# Substitutions in an antibody Fv against a UPF0033 domain

The target was a UPF0033 domain-containing protein from unclassified Candidatus Rokubacteria, possibly one domain of the full protein. The site addressed by the antibody Fv comprised two loops and their adjoining helices.

Target sequence: MPLGTDRKIDCLGLFCPVPILRVRDAMRQMQPGQVLEMISDDPASPADMQGWAARSGHELLEIDRTGAAFRFVVRKSR

Starting Fv: VH: QVQLTESGPGLVAPSQSLSITCTVSGFSLTSYYVHWVRQPPGKGLEWLVVIYYNGSTRYNSALKSRLSISKDNSKSQVFLKMNSLQTDDTAMYYCARISYDDYWGQGTTLTVSS VL: DIELTQSPATLSVTPGDSVSLSCRASQSVFGFLHWYQQKSHESPRLLIKYATELMSGIPSRFSGSGSGTDFTLSINSVETEDFGMYFCQQAYKFPLTFGGGTKLEIK

Predicted starting complex, target first:
């Protein structure tokens, strides 16, 4: 189920760490409280996103699976 | 110190199957990805497959129907299997830690010839 | 698949010359391009990661530039140990792919 999102990025087919770096770059252009959605099918992405969210302090709100893909929803904290 | 060493059959007939083992030391397979890359004689490099630290895999789609990769974390071994060999599968086969790292095995030569 | 086209195929030079090796991607790989050196009978060696980042232990005469689709490896004042093959590799999208290589040889 999608939350209302302010930015969506499609990372299907991308090799690690590309999806995480695109999330980081998109977040730098967003305001606190805004929400980003990212889609990836790299098996490394769930662990990478969890680690990145913990280190950056942003809120990883959702990780959903759809077939071979993962959908991530992250809120910018500051 | 990080080390990867490939071992394989050397010579195989067409239509047979290949099994190559990568034995690693100096790191745990539960913490690092391992890639396989091949190089035909006098030619460039072709990426084959990666096995992630959690056991997930991604294959070169051109070869996916013939490749399988697995590992045994406790033995520090990664296994590459390839079916239906043809003469153009003749190459040096490397296992490697690449992307974030630069550790390659010395390679093992496979010759596919009748 | 992202094709990487390297040119020239062969570059014949005298030690002390400065050279540039080209790698062109069939679609943008942004900055996710690596450069390898491979000497005869050896495994590849990573020189530059992410287009511009020189690996530890690699001489400063090597440098990388470019982004998107056009990338350059530069060697300022080639030394005799630099002769060999050079490959670019994209690490942006599956499948990972390598260029066909440029042979750097003594004139």
């Amino acid at each position: 189920m999608p939350l209302g999102t302010d930015r969506k990025i499609d990372c299907l087919g991308l090799f690690c760490p590309v999806p995480i770096l695109r999330v980081r770059d998109a977040m730098r252009q967003m305001q606190p409280g805004q929400v980003l959605e990212m889609i990836s099918d790299d098996p490394a992405s769930p662990a990478d996103m969890q680690g990145w969210a913990a280190r950056s302090g942003h809120e990883l709100l959702e990780i959903d699976r759809t077939g071979a893909a993962f959908r991530f929803v992250v809120r910018k904290s500051r | 110190q990080v080390q990867l060493t490939e071992s394989g059959p050397g010579l195989v007939a067409p239509s047979q199957s290949l099994s190559i083992t990568c034995t690693v030391s100096g790191f745990s397979l539960t913490s690092y990805y391992v890639h396989w890359v091949r190089q035909p004689p006098g030619k460039g490099l072709e990426w084959l497959v990666v096995i992630y630290y959690n056991g997930s895999t991604r294959y070169n789609s051109a070869l996916k129907s013939r490749l399988s990769i697995s590992k045994d974390n406790s033995k520090s071994q990664v296994f590459l299997k390839m079916n239906s060999l043809q003469t153009d599968d003749t190459a040096m086969y490397y296992c490697a830690r690449i992307s974030y790292d630069d550790y390659w095995g010395q390679g093992t030569t496979l010759t596919v010839s009748s | 698949d992202i094709e990487l086209t390297q040119s020239p195929a062969t570059l014949s030079v005298t030690p002390g010359d400065s050279v540039s090796l080209s790698c062109r991607a069939s679609q943008s790989v942004f900055g996710f391009l690596h450069w390898y050196q491979q000497k005869s009978h050896e495994s590849p060696r990573l020189l530059i990661k992410y287009a511009t980042e020189l690996m530890s232990g690699i001489p400063s005469r090597f440098s990388g530039s470019g982004s998107g689709t056009d990338f350059t490896l530069s060697i300022n004042s080639v030394e005799t140990e630099d002769f060999g093959m050079y490959f670019c590799q994209q690490a942006y999208k599956f499948p990972l792919t390598f260029g066909g290589g440029t042979k750097l040889e003594i004139k």

Binder residues carry the prefix H: (heavy) or L: (light), and target residues have none. Numbering is sequential along each chain. The structures, and whether a substitution strengthened, weakened or maintained binding, came from computation rather than measurement.

One side of the site was largely hydrophobic, with Leu14, Phe15, Cys16, Pro17, Val18 and Leu21 bordered by Arg22. The other held the acidic Asp41 and Asp42, followed by Pro43 and Ala44. Initially CDR-L3 lay along the first loop, while CDR-H2 covered the second. Each candidate was built on, and compared with, the best design so far, called the reference.

## H:Ser99Asp and L:Lys93Arg

H:Ser99Asp with L:Lys93Arg was predicted to be helpful, and both were carried forward. The arginine kept the lysine's contact with Leu14 and added a hydrogen bond to the Leu12 backbone, a natural partner for a guanidinium group. H:Asp99 only grazed Phe15, where serine had packed, and L:Phe32 gained contact with Pro17. The new bond may have contributed, but neither substitution was tested alone.

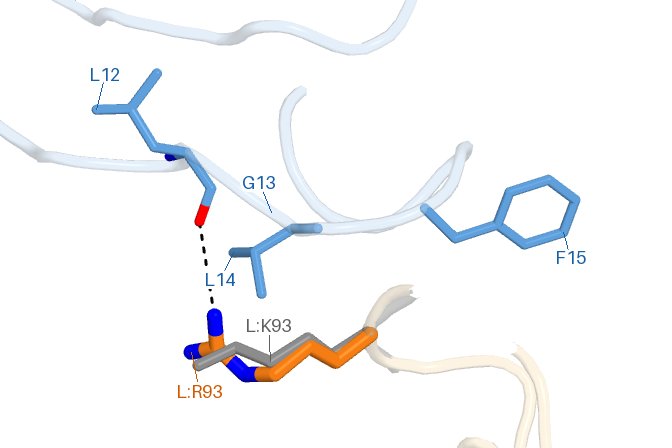
L:Lys93Arg beside Leu12, Gly13, Leu14 and Phe15, with the old side chain gray, the new one orange and target residues blue. Here and below, any dashes link polar atoms that lie close in one sampled model; some don't hold up in repeat predictions, and the text doesn't count them.

## H:Tyr53Phe and H:Ser56Ile

The candidate with H:Tyr53Phe and H:Ser56Ile ranked far worse and could not be placed reliably on the target. H:Tyr53 had brushed Ala44 and Ala47, and H:Ser56 had rested against Pro43. A branched isoleucine may have crowded the proline, although the missing tyrosine hydroxyl could also have mattered.

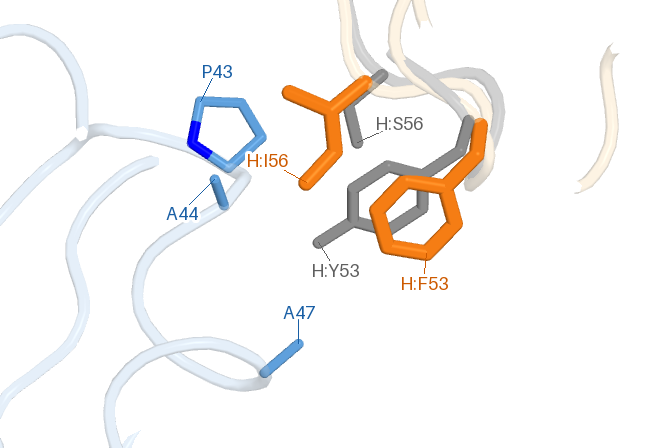
H:Tyr53Phe and H:Ser56Ile overlaid on the reference pose, near Pro43, Ala44 and Ala47.

## H:Tyr33Leu and L:Phe94Thr

With H:Tyr33Leu and L:Phe94Thr, predicted affinity was much higher, and this became the reference. H:Leu33 packed against Phe15, whereas the tyrosine had met Cys16. L:Thr94 gave up Leu14 but retained Phe15 and the backbone hydrogen bond with Gly13.

H:Arg58 exchanged its bond to the Asp41 backbone for one to the Leu14 backbone and a salt bridge with Asp42. H:Asp99 gained packing against Phe15 as L:Ala91 lost it, and L:Phe32 left Pro17. Replacing two aromatics with smaller side chains may have let Phe15 seat more comfortably, though their shares could not be separated.

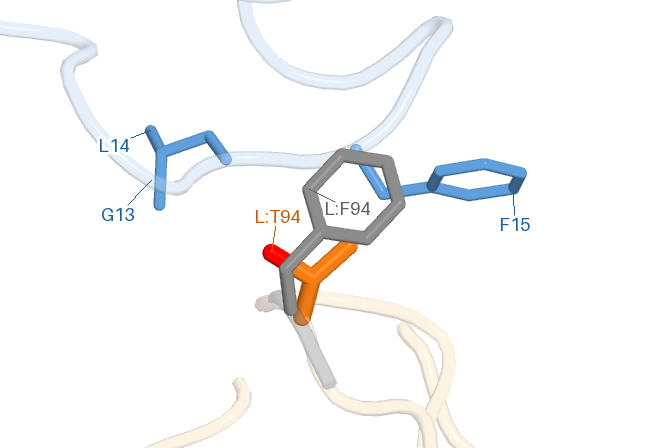
L:Phe94Thr beside Gly13, Leu14 and Phe15.

## H:Ser56Ala and L:Phe30Asp

The Fv carrying H:Ser56Ala and L:Phe30Asp was predicted to bind better and replaced the reference. Alanine preserved the contact with Pro43, plausibly suiting its nonpolar ring. L:Phe30 had leaned against Arg22, but the aspartate found no lasting partner. H:Arg58 returned to the Asp41 backbone, releasing Leu14 and Asp42. These contacts did not clearly explain the gain.

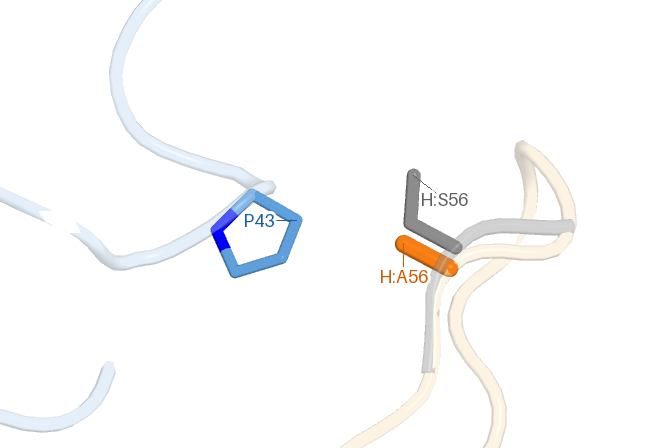
H:Ser56Ala next to Pro43.

## L:Tyr92Lys and L:Leu96Phe

L:Tyr92Lys with L:Leu96Phe was predicted to be very harmful, and no dependable complex emerged. The tyrosine had covered Leu14 and Val18 while bonding backbone to backbone with Phe15, and the leucine had packed against Phe15. Lysine probably matched this hydrophobic patch poorly, and the added ring may have crowded Phe15.

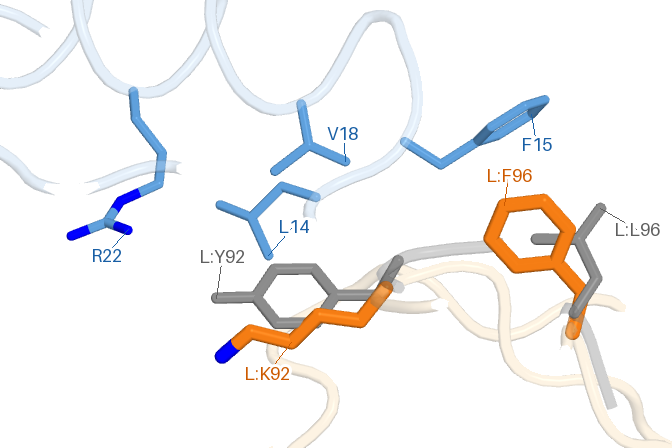
L:Tyr92Lys and L:Leu96Phe superimposed on the reference pose, with Leu14, Phe15, Val18 and Arg22.

## H:Tyr53Arg and L:Tyr92Lys

Combining H:Tyr53Arg with L:Tyr92Lys ranked worse. H:Arg53 traded packing against Ala44 for a salt bridge with Asp48, and L:Asp30 paired with Arg22. L:Lys92 kept Leu14 and the backbone bond but lost Val18, and its positive charge sat near Arg22. The bond between L:Thr94 and Gly13 also disappeared. Lost packing and repulsion apparently outweighed the new salt bridges.

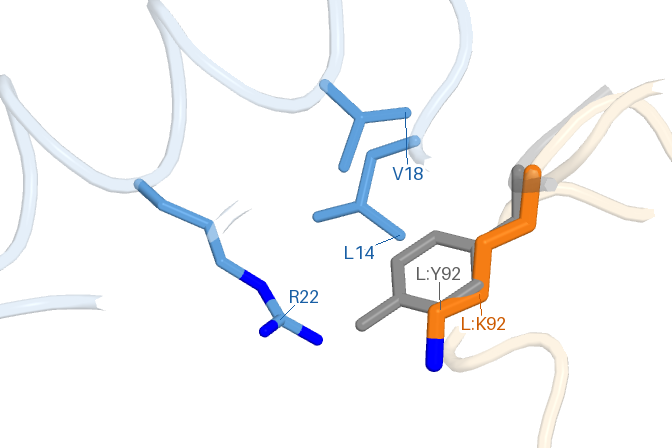
L:Tyr92Lys among Leu14, Val18 and Arg22.

## L:Phe32Leu and L:Arg93Tyr

After L:Phe32Leu and L:Arg93Tyr, predicted affinity was much lower, and the binding geometry was uncertain. L:Phe32 had spanned Val18 and Leu21, while L:Arg93 had bonded to the Leu12 backbone. Leucine may have covered too little of the helix, or the rigid tyrosine may have missed that backbone.

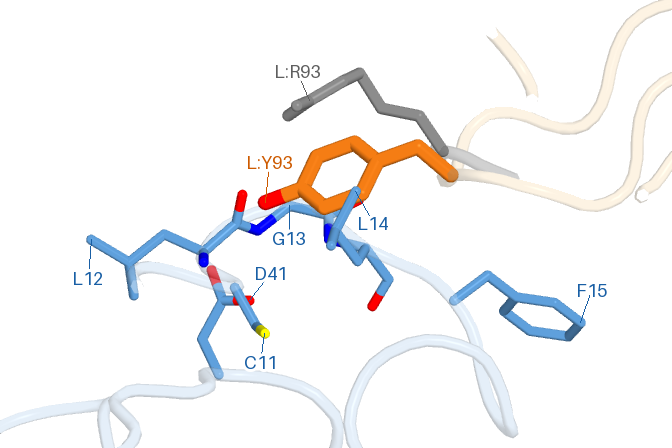
L:Arg93Tyr laid onto the reference pose, near Cys11 through Phe15 and Asp41.

## H:Tyr53Arg and L:Tyr92Phe

H:Tyr53Arg with L:Tyr92Phe was predicted to be harmless but no improvement, so the reference stood. Phenylalanine preserved the tyrosine's contacts with Leu14, Val18 and the Phe15 backbone. Again H:Arg53 left Ala44 for Asp48, L:Asp30 paired with Arg22, and the Gly13 bond was lost. Only L:92 distinguished this candidate from the one pairing H:Arg53 with lysine, so the neutral ring was preferred there, probably for reaching Val18 without repelling Arg22.

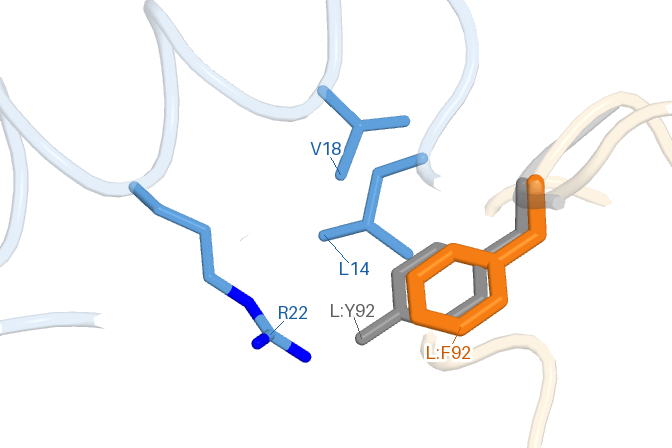
L:Tyr92Phe among Leu14, Val18 and Arg22.

## L:Tyr50Phe and L:Ala91His

The candidate bearing L:Tyr50Phe and L:Ala91His was predicted to bind far worse. L:Tyr50 had skimmed Pro17, and phenylalanine made no stable contact. Where L:Ala91 had lightly touched Phe15 and Val18, histidine packed against Phe15 and bonded to the Cys16 backbone. Arg22 gained a salt bridge with L:Asp30 and a hydrogen bond with L:Tyr92, while H:Asp99 lost Phe15. The contacts did not account for so large a drop, although burying a bulky polar ring might have been costly.

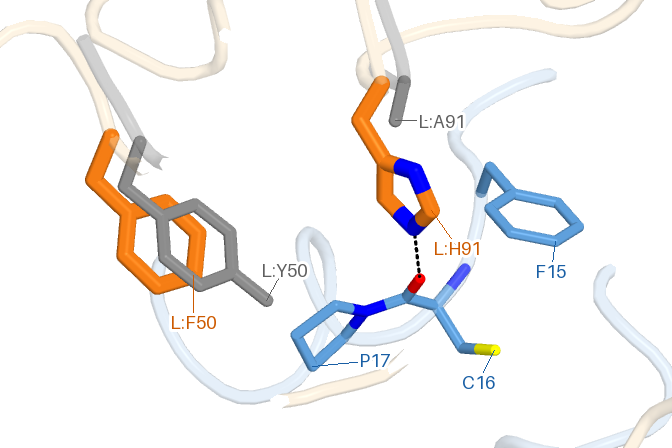
L:Ala91His and L:Tyr50Phe around Phe15, Cys16 and Pro17.

## H:Tyr52Leu and L:Arg93Phe

H:Tyr52Leu with L:Arg93Phe ranked far worse, without a trustworthy pose. H:Tyr52 had lain across Asp42, Pro43 and Ala44 and hydrogen-bonded to Asp42, while L:Arg93 had held the Leu12 backbone. Neither new side chain could form a hydrogen bond, so both target loops probably lost an anchor.

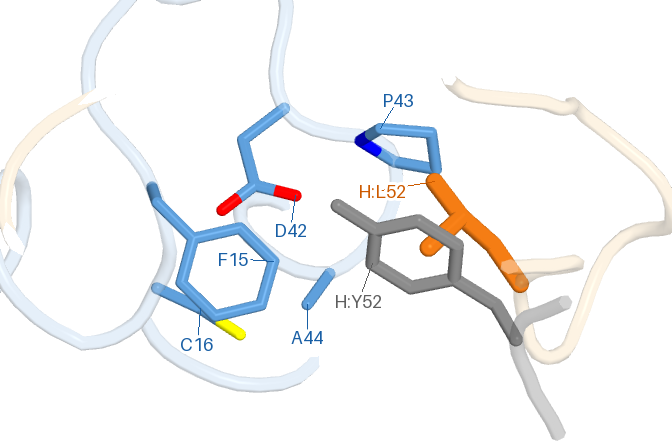
H:Tyr52Leu overlaid on the reference pose, with Phe15, Cys16, Asp42, Pro43 and Ala44.

## H:Tyr100Asp and L:Leu96Tyr

Together, H:Tyr100Asp and L:Leu96Tyr were predicted to be strongly harmful, and the interface remained undefined. Aspartate put a short, charged group in place of the ring that had covered Pro17. At L:96, tyrosine may have been too large beside Phe15, as suspected for phenylalanine, but neither aromatic was tested alone.

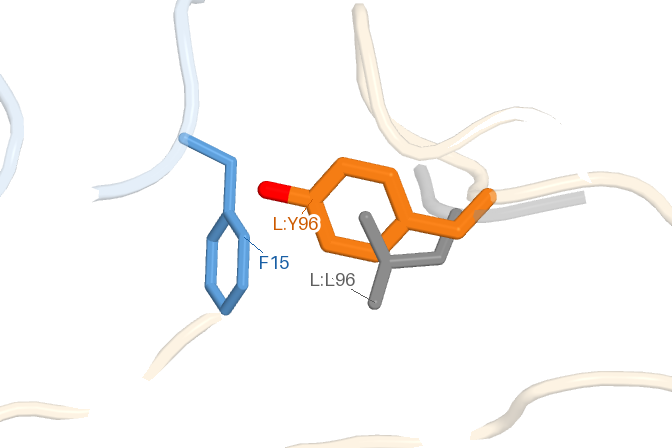
L:Leu96Tyr superimposed on the reference pose, beside Phe15.

## H:Tyr52Leu and H:Ala56Leu

Predicted affinity was far lower with H:Tyr52Leu and H:Ala56Leu, and no convincing placement was found. The ring and hydroxyl that had engaged the acidic loop were again missing. At H:56, leucine, like isoleucine earlier, may have needed more room than Pro43 allowed.

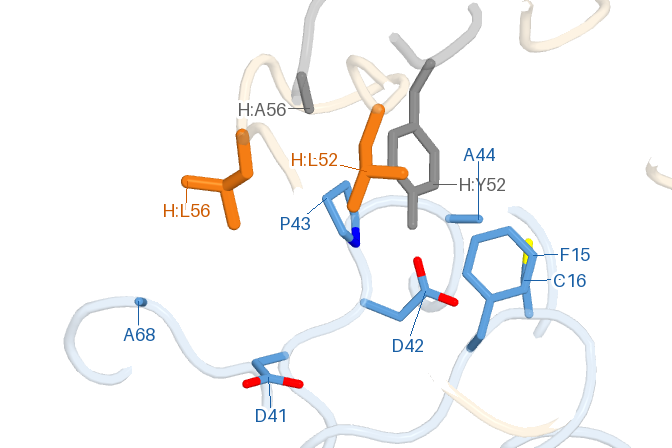
H:Tyr52Leu and H:Ala56Leu laid onto the reference pose, near Phe15, Cys16 and Asp41 through Ala44.

## H:Asp99Ser and L:Arg93Ser

The Fv with H:Asp99Ser and L:Arg93Ser was predicted to bind much worse, and its contacts could not be assigned reliably. H:Asp99, which had packed against Phe15, reverted to its starting residue. Serine at L:93 was probably too short to reach the Leu12 backbone, though the reversion could also have contributed.

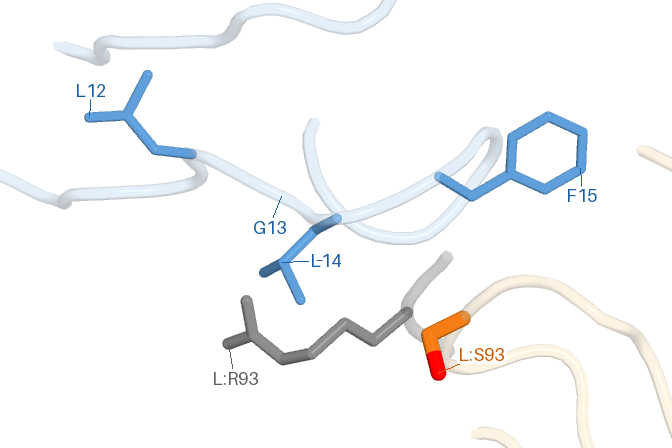
L:Arg93Ser beside Leu12, Gly13, Leu14 and Phe15.

## H:Asp99Met and L:Tyr92Met

H:Asp99Met with L:Tyr92Met ranked worse. H:Met99 still contacted Phe15, and L:Met92 kept Leu14 and the backbone bond but missed Val18. L:Asp30 paired with Arg22, and L:Thr94 lost its Gly13 bond. Those last two shifts had also occurred in the harmless candidate, so the lost Val18 contact or the change at H:99 seemed the likelier cause.

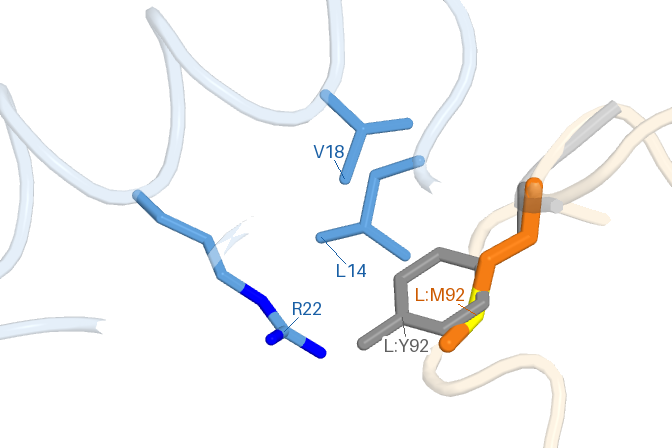
L:Tyr92Met among Leu14, Val18 and Arg22.

## H:Tyr52Lys and L:Arg93Ser

H:Tyr52Lys with L:Arg93Ser was predicted to be very harmful, leaving the Fv's orientation in doubt. Lysine could in principle have paired with Asp42, but it lacked the flat face that tyrosine had presented to Pro43 and Ala44. The serine probably forfeited the Leu12 bond as well.

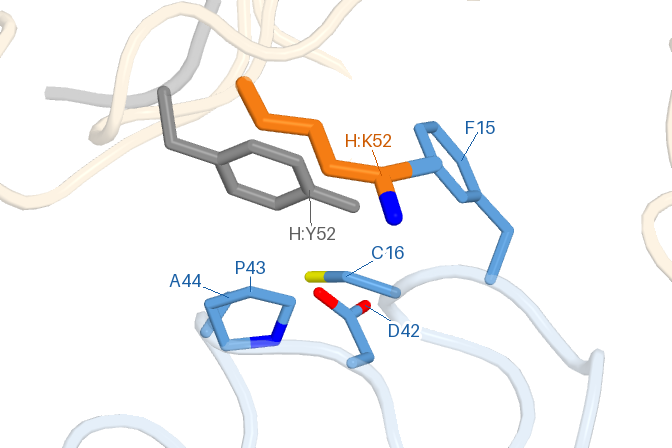
H:Tyr52Lys with Phe15, Cys16, Asp42, Pro43 and Ala44.

## H:Tyr52Pro and H:Tyr100Phe

The candidate with H:Tyr52Pro and H:Tyr100Phe ranked far worse and gave no reliable complex. Proline removed the hydroxyl bonded to Asp42 and may have distorted CDR-H2. Phenylalanine retained a ring suited to Pro17 and looked the milder change, but its own effect remained unknown.

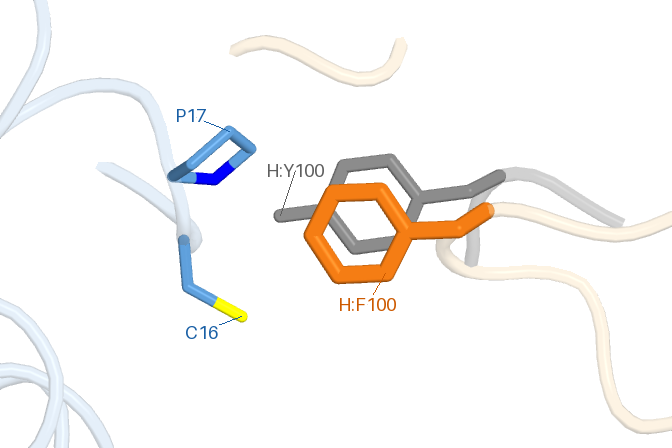
H:Tyr100Phe overlaid on the reference pose, beside Cys16 and Pro17.

## H:Arg58Tyr and H:Asp99Glu

With H:Arg58Tyr and H:Asp99Glu, predicted affinity was much lower. H:Tyr58 still packed against Pro43 but lost the bond to the Asp41 backbone, and H:Glu99 only grazed Phe15, where aspartate had packed. L:Tyr92 gained a hydrogen bond to Arg22. Removing a positive charge beside Asp41 and Asp42 plausibly hurt, as may the longer acid at H:99.

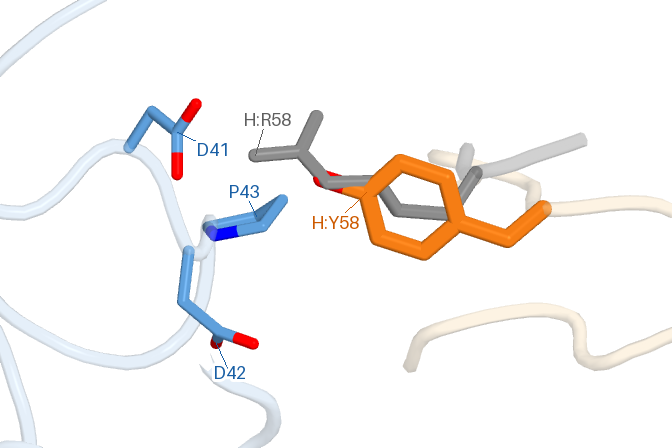
H:Arg58Tyr beside Asp41, Asp42 and Pro43.

## The resulting design

The best design was the reference established by H:Ser56Ala and L:Phe30Asp, which also carried H:Ser99Asp, L:Lys93Arg, H:Tyr33Leu and L:Phe94Thr. It ranked far better than the start, and its interface was modelled with confidence.

Final Fv: VH: QVQLTESGPGLVAPSQSLSITCTVSGFSLTSYLVHWVRQPPGKGLEWLVVIYYNGATRYNSALKSRLSISKDNSKSQVFLKMNSLQTDDTAMYYCARIDYDDYWGQGTTLTVSS VL: DIELTQSPATLSVTPGDSVSLSCRASQSVDGFLHWYQQKSHESPRLLIKYATELMSGIPSRFSGSGSGTDFTLSINSVETEDFGMYFCQQAYRTPLTFGGGTKLEIK

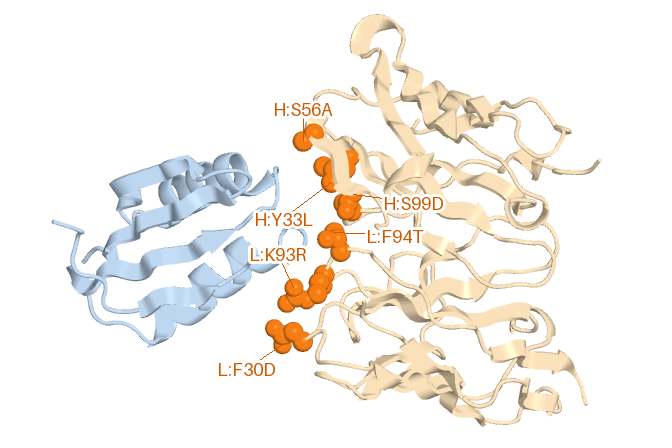
The whole final complex, with the target pale blue, the binder pale orange and side chains that differ from the start as orange spheres.

## What this target wants from a binder

The predictions favored surrounding Phe15 with modestly sized side chains: H:Leu33, H:His35, H:Asp99, L:Thr94 and L:Leu96. Along that loop they favored backbone hydrogen bonds from L:92 and L:94, with a long donor, L:Arg93, reaching Leu12. Aromatics covered the neighboring hydrophobic surface, with tyrosine or phenylalanine at L:92 over Leu14 and Val18, L:Phe32 over Val18 and Leu21, and H:Tyr100 over Pro17. At the acidic loop, the preferred set was H:Tyr52, a positive H:Arg58 and a small residue at H:56.

The predictions disfavored candidates that added bulk at H:56, L:91 or L:96, removed the ring at L:92, or replaced H:Tyr52, H:Arg58 or L:Arg93. Because substitutions came in pairs, most of these positional preferences remained inferences. Overall, the models favored preserving the packing and hydrogen bonds around Phe15 and Pro43 over adding salt bridges at the rim.